A minibinder against a bacterial AIG2-like family protein

The target was a bacterial protein of the AIG2-like family, possibly a single domain of it, and the binder was a three-helix miniprotein of 79 residues. All structures and binding effects were computed, not measured.

Target sequence: MLYFAYGSNMATARLRQRIPSAHRIGVARLDGYRLVFQVASTKDGSGKCDACPATASDQLFGVLFRIEPAAKTILDHYEGVGIEYRDTWLTVKPEQGNQVKALIYLGINIDRNLRPYPWYREHVLRGAIENRLPEDYIAAIQAVPTMDDPDPERATRELSIYPN

Starting binder: SEEEERRDMRILNAALEIAREERIAAREEAKAAGRLNRASNRELHRREKEFLRKVLATFSNSSVRRRLERIIDDTSGGN

Modelled complex:
């Protein structure tokens, strides 16, 4: 099945920690949506990525992966399906070829006052850079305000998956 | 062994599906009652971790045990 990652799972190293067999297809676009860090995480108390419905001219970028059906069961857990996110299928537009339906996670636990932790924004930013998303889109991610993580060691643990 | 790995992976997948259905049902129940809040969400995740730790104790395969341990110990969330 096809999975459209638009948050921290755009970073292949992060996704493969959870889904080792995930196979990258390429960049795709979801029209009519905006990236917003408004999903309240019950696990760490910060704001996580959401695909928020927006105007017809708004665009959200992400990465298509091929995954096995059993991998969706694991992803549903990491996404806290039923609490933080809901799973659904939306039509996305790859850079090459025809538009396709892909698995996507949409926020259901919304808090617009939360901010991401710096390490979470870093995962999203690294995924965007790795996949060569538009420069203005990358700049917008880097400009997202953050809040301090009360766990002083979590940033080191989270970012340790990257070689640098 | 391969038999142990297949058995433990099958149980892992089933346990995660049970946990998924429990989260969905509990949210629908809380929403219908007007009680959807952060405290109830934390309680659901805590009970889920407790359930998954009991499942972990039944595993023989070390690779599948480590996979479930990573799932239980995740402090960052998903998306």
């Amino acid at each position: 099945m096809l999975y459209f990652a638009y948050g921290s799972n755009m970073a292949t190293a992060r996704l493969r920690q959870r889904i080792p067999s995930a196979h990258r297809i390429g960049v795709a676009r979801l029209d009519g949506y905006r990236l917003v860090f408004q999903v309240a995480s019950t696990k760490d108390g910060s704001g996580k990525c959401d695909a928020c419905p927006a105007t017809a001219s708004d665009q959200l970028f992400g990465v298509l992966f091929r995954i096995e059906p059993a991998a969706k069961t694991i992803l549903d857990h990491y996404e806290g399906v039923g609490i933080e996110y809901r799973d659904t299928w939306l039509t996305v537009k790859p850079e090459q070829g025809n538009q396709v339906k892909a698995l996507i996670y949409l926020g259901i636990n919304i808090d617009r006052n939360l901010r991401p932790y710096p390490w979470y924004r870093e995962h999203v930013l690294r995924g965007a850079i790795e996949n060569r998303l538009p420069e203005d889109y990358i700049a917008a991610i880097q400009a997202v305000p953050t809040m301090d993580d009360p766990d002083p060691e979590r940033a080191t643990r989270e970012l340790s998956i990257y070689p640098n | 062994s391969e038999e142990e790995e297949r058995r433990d992976m099958r149980i892992l997948n089933a346990a995660l599906e049970i946990a998924r259905e429990e989260r969905i049902a509990a949210r629908e129940e809380a929403k219908a009652a007007g009680r959807l809040n952060r405290a109830s969400n934390r309680e659901l995740h805590r009970r889920e971790k407790e359930f998954l730790r009991k499942v972990l104790a039944t595993f023989s395969n070390s690779s599948v045990r480590r996979r479930l341990e990573r799932i239980i110990d995740d402090t960052s969330g998903g998306n």

The site comprised a target helix bearing Thr73, Ile74, His77 and Tyr78, loops around Thr42 and Ile83, and a polar region including Tyr6, Ser8, Arg14 and Arg18. The binder's helices lay against the target helix and loops, while its C-terminal tail reached into the polar region.

The first variant, Asp74→Asn, changed a tail residue that formed a salt bridge with target Lys43 and rested against Tyr78. Once it was introduced, the binder was predicted to become far weaker. No reliable bound arrangement emerged. Asparagine keeps the shape of aspartate without its charge, so the charge probably mattered.

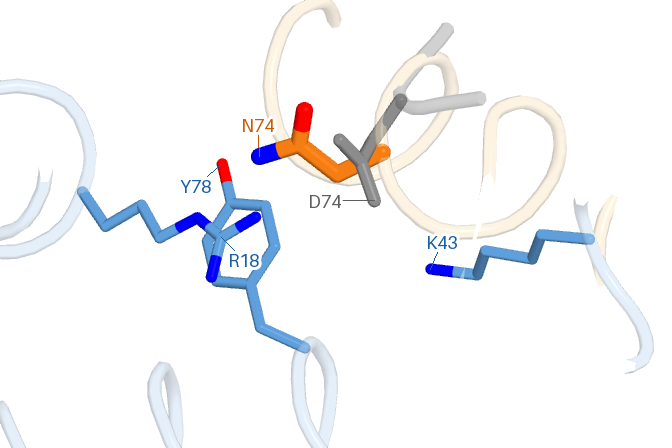
Asp74→Asn is overlaid on the earlier pose, with the old side chain gray, the new one orange, and target Arg18, Lys43 and Tyr78 blue. The close-ups each come from a single predicted structure, whose polar contacts are dashed; the discussion ignores those that don't recur across predictions.

Leu52→Val shortened a side chain in the binder's second helix that only grazed target His77. Scoring suggested much poorer binding. Valine made no lasting target contact, and binder Asp74 lost its salt bridge amid other shifts. Valine is smaller and less suited to helices, so it may have unsettled the binder's own packing.

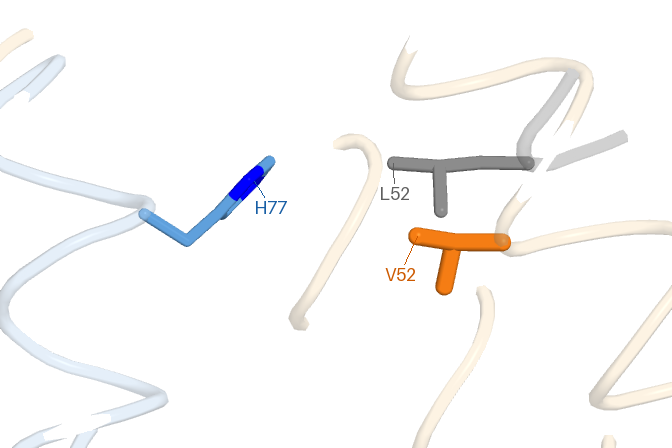
Leu52→Val is shown with target His77.

Arg23→Gly removed a first-helix side chain that hydrogen-bonded to the backbone of target Asp76 and Val81 and touched Gly80 and Ile83. The variant brought a gain in predicted affinity and became the working design. Glycine itself hardly reached the target, but binder Ile24 now met target Gly82 and Ile83, and binder Asn13 met Thr73, although binder Arg20 lost its salt bridge to Asp76. Removing the bulk may have let the helix settle more favorably.

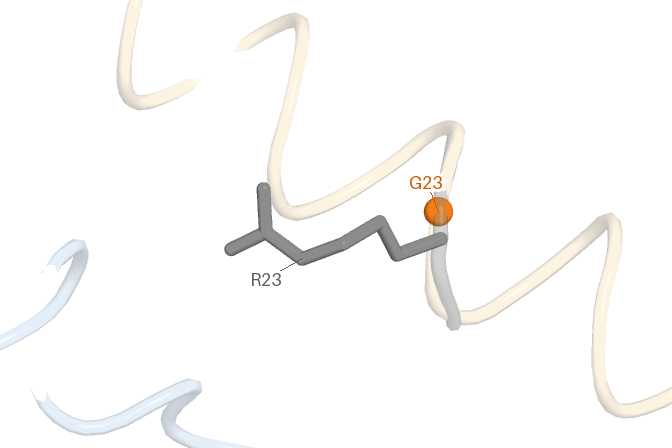
Arg23→Gly is shown with the old binder overlaid on the new pose.

Arg20→Trp, a turn away on the same helix, replaced a residue that now touched only target Val81. In this binder, the substitution sharply reduced modelled binding. Tryptophan kept that contact and added a hydrogen bond to the Val81 backbone, while the distant binder Asn79 lost its bond to target Cys49. These changes do not readily explain so large a loss.

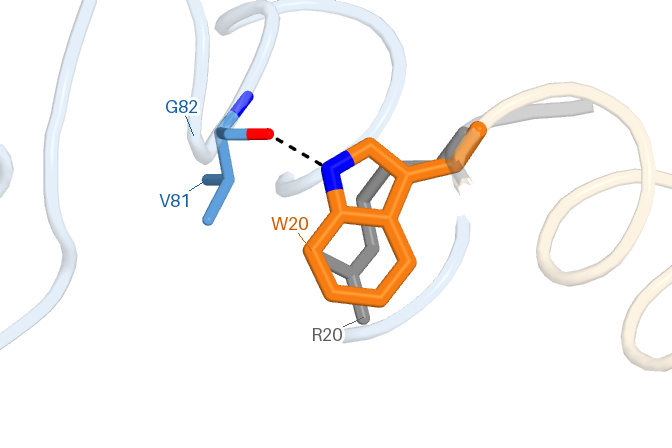
Arg20→Trp is shown with target Val81 and Gly82.

His45→Tyr altered a second-helix residue that hydrogen-bonded to the side chain and backbone of target Thr42 and lay against Lys43. Under this substitution, computed affinity moved steeply downward. Tyrosine reached further, touching target Ile83 and bonding to Glu84, but gave up the bonds to Thr42. The smaller ring apparently offered a hydrogen-bond geometry that broader contact could not replace.

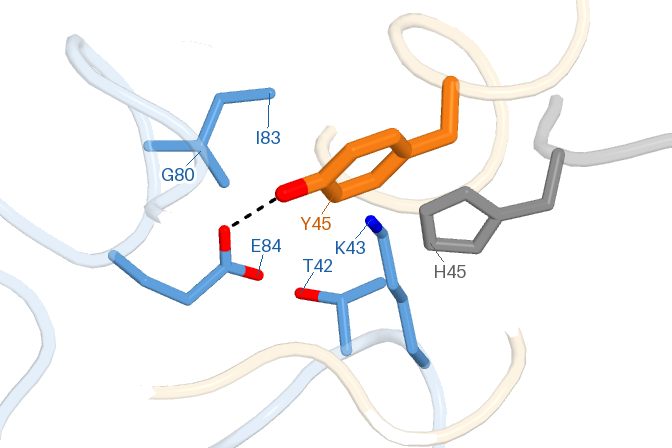
His45→Tyr is shown with target Thr42, Lys43, Ile83 and Glu84.

Asn79→Lys changed the binder's terminal residue, which nestled against target Tyr6, Glu79 and Tyr85. Its side chain hydrogen-bonded to Tyr6 and the Cys49 backbone, and its main chain to Ser8, Glu79 and Tyr120. With lysine introduced, the binder was expected to be much weaker. The variant could not be placed with confidence, perhaps because a long cation fits poorly where a short amide was so closely matched.

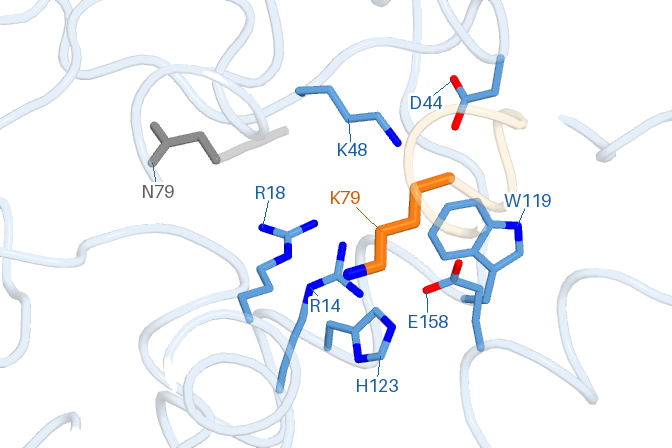
Asn79→Lys is overlaid on the earlier pose, with target Arg14, Arg18, Asp44, Lys48 and Trp119.

Ile71→Leu exchanged isomers in the binder's third helix, against target His77 and Tyr78. The calculation suggested poorer binding. Leucine touched the same rings, so the contacts leave the loss unexplained, though isoleucine's branching may fit them more closely.

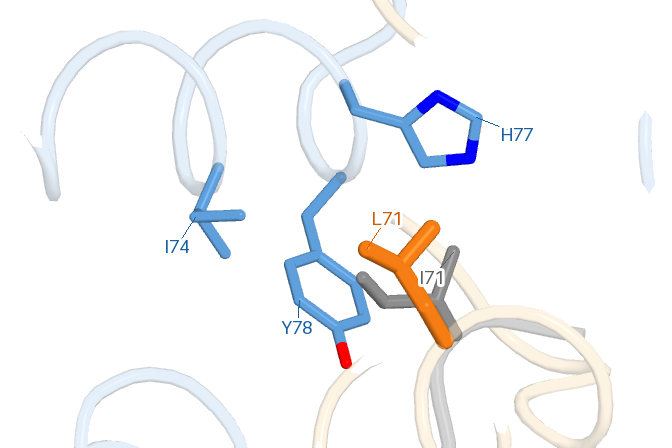
Ile71→Leu is shown with target Ile74, His77 and Tyr78.

Arg67→Ile, also in the third helix, replaced a residue that merely brushed target Arg18, Pro20 and Ile74. Predicted affinity rose, and the substitution joined Gly23 in the working design. Isoleucine packed against Pro20 and Ile74, and binder Leu12 also reached Ile74. A nonpolar side chain probably suited this hydrophobic patch better than a positive charge near Arg18.

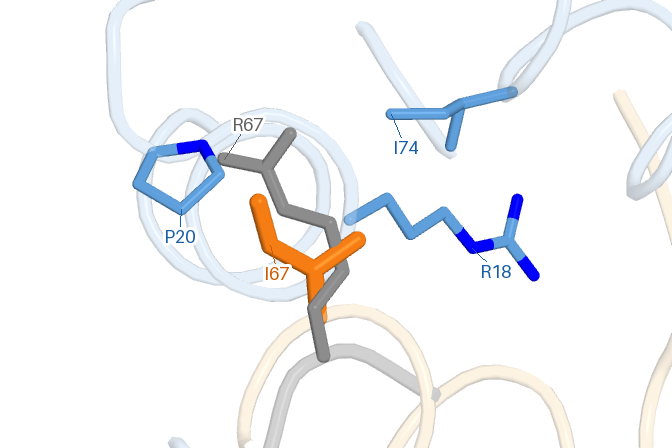
Arg67→Ile is shown with target Arg18, Pro20 and Ile74.

Leu16→Lys and Arg70→Tyr were made together. Leu16, in the binder's first helix, lay across target Thr73, Ile74 and His77, while Arg70, in the third, touched target Gln17 and bonded to its backbone. The pair greatly reduced predicted binding. No dependable pose was found. Placing a charge against Ile74 is a plausible cause, but the two effects could not be separated.

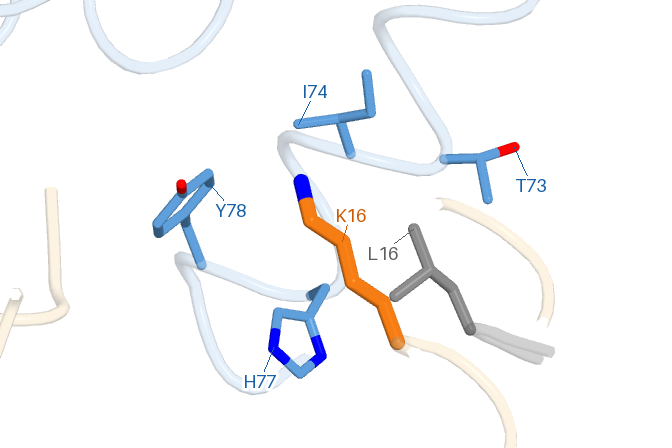
Leu16→Lys is shown with target Thr73, Ile74, His77 and Tyr78.

Leu16→His with Arg70→Ala altered the same contacts with the target helix and Gln17. Under these substitutions, modelled affinity fell a long way. Histidine hydrogen-bonded to target Asp76 and His77 but no longer touched Ile74, nor did binder Leu12, and alanine let go of Gln17. Either the lost nonpolar packing or the lost Gln17 contact could have been responsible.

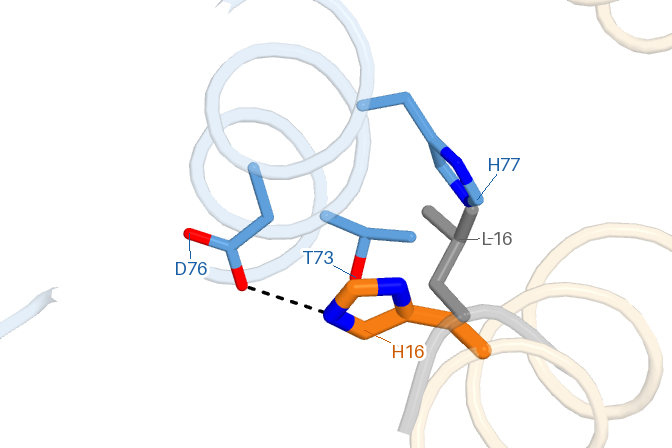
Leu16→His is shown with target Thr73, Asp76 and His77, the old binder overlaid on the new pose.

Ser76→Gln lengthened a tail residue that hydrogen-bonded to target Arg14, bonded through its backbone to Lys48, and touched Trp119. Once glutamine was in place, the binder was predicted to be weaker. It kept the Arg14 bond and leaned on target Glu158 but lost Lys48 and Trp119, and binder Asp74 lost a salt bridge to Arg18. The extra length probably displaced the tail.

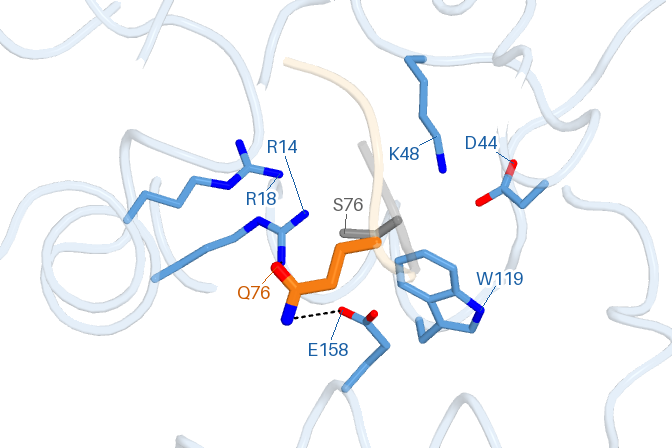
Ser76→Gln is shown with target Arg14, Lys48, Trp119 and Glu158.

Leu16→Lys with Ile67→Glu put charges at two binder positions that both touched target Ile74 and between them covered Pro20, Thr73 and His77. Scoring pointed to far poorer binding. The complex could not be modelled reliably. Neither substitution was tested alone, but charged groups would likely be costly to desolvate against this patch.

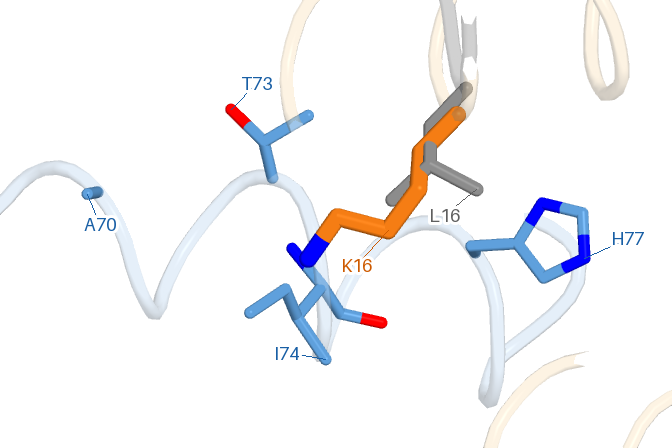
Leu16→Lys is overlaid on the earlier pose, with target Ala70, Thr73, Ile74 and His77.

Ser76→Trp replaced the tail serine lying among target Arg14, Lys48 and Trp119. The variant brought a large loss of predicted affinity. It had no convincing bound pose. Together with the milder loss for glutamine, this suggested a position with little spare room.

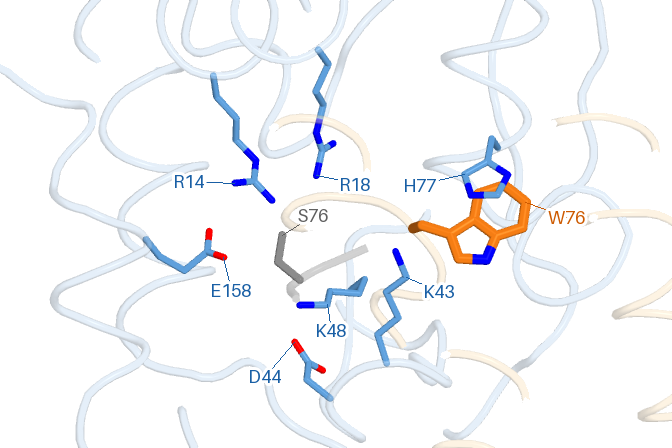
Ser76→Trp is overlaid on the earlier pose, with target Arg14, Arg18, Lys48 and Glu158.

Arg20→Phe with Asn79→Arg changed both the binder's contact with target Val81 and its terminal residue beside Tyr6. In this binder, the pair strongly reduced computed binding. Phenylalanine found no stable partner. Arginine kept the main-chain bonds, formed a salt bridge with target Glu79 and bonded to Tyr3, but lost the hydrogen bonds to Tyr6 and Cys49. Both positions had fared badly with other single substitutions, so either may have contributed.

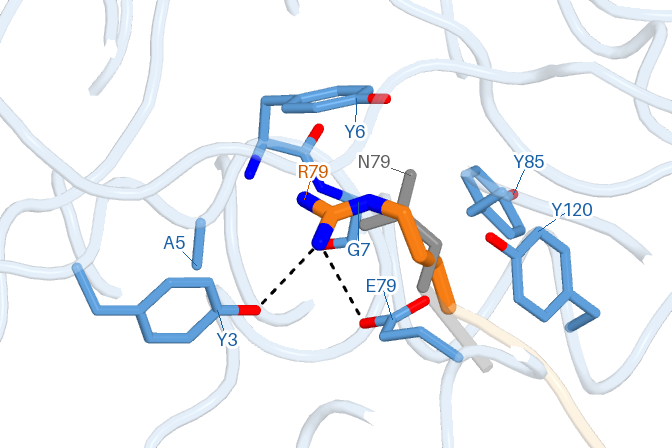
Asn79→Arg is shown with target Tyr3, Tyr6, Glu79, Tyr85 and Tyr120.

Asn13→Val with Thr75→Asp changed a first-helix residue resting on target Thr73 and a tail residue only loosely near target Lys43, Arg154 and Arg157. Under these substitutions, predicted affinity moved upward, and both were kept. Valine touched target Ala70 as well as Thr73, and binder Met9 also reached Ala70. Aspartate formed a salt bridge with Arg157 and a backbone hydrogen bond to Arg154, despite lying near the target's acidic Asp151 and Glu158. The gain may have come from packing, charge pairing or both.

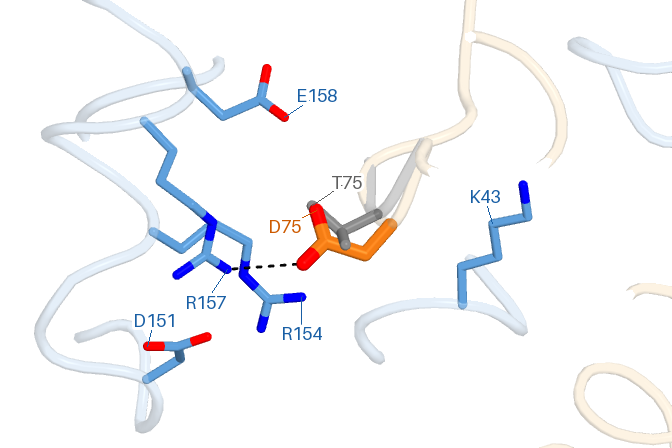
Thr75→Asp is shown with target Lys43, Asp151, Arg154, Arg157 and Glu158.

The best design thus carried Asn13→Val, Arg23→Gly, Arg67→Ile and Thr75→Asp. Its interface was modelled with confidence, and it was predicted to bind far better than the starting binder.

Final binder: SEEEERRDMRILVAALEIAREEGIAAREEAKAAGRLNRASNRELHRREKEFLRKVLATFSNSSVRRILERIIDDDSGGN

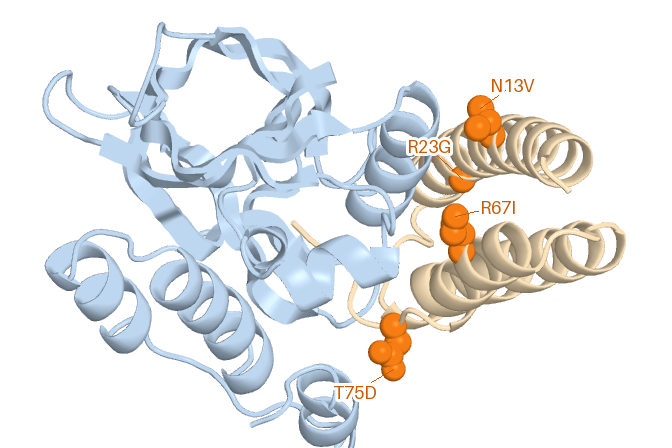
The final complex is shown with the target pale blue, the binder pale orange, and side chains that differ from the start as orange spheres.

Against this target, the predictions favored a tail of short polar residues: a negative charge at binder position 74 near target Lys43 and Arg18, a small serine at 76, and asparagine at 79 for its hydrogen bonds around target Tyr6. On the binder's helices they favored nonpolar cover for target Pro20, Ile74, His77 and Tyr78, supplied by Ile67, Ile71 and probably Leu16, along with His45 bonded to target Thr42 and glycine over arginine at 23. Binder Val13 and Asp75 were supported only as a pair, and Arg20 and Leu52 were best retained despite their sparse contacts. The predictions argued against longer side chains at binder positions 76 and 79, large aromatic rings at 20 and 45 and, on the evidence of paired substitutions, polar or charged residues at 16.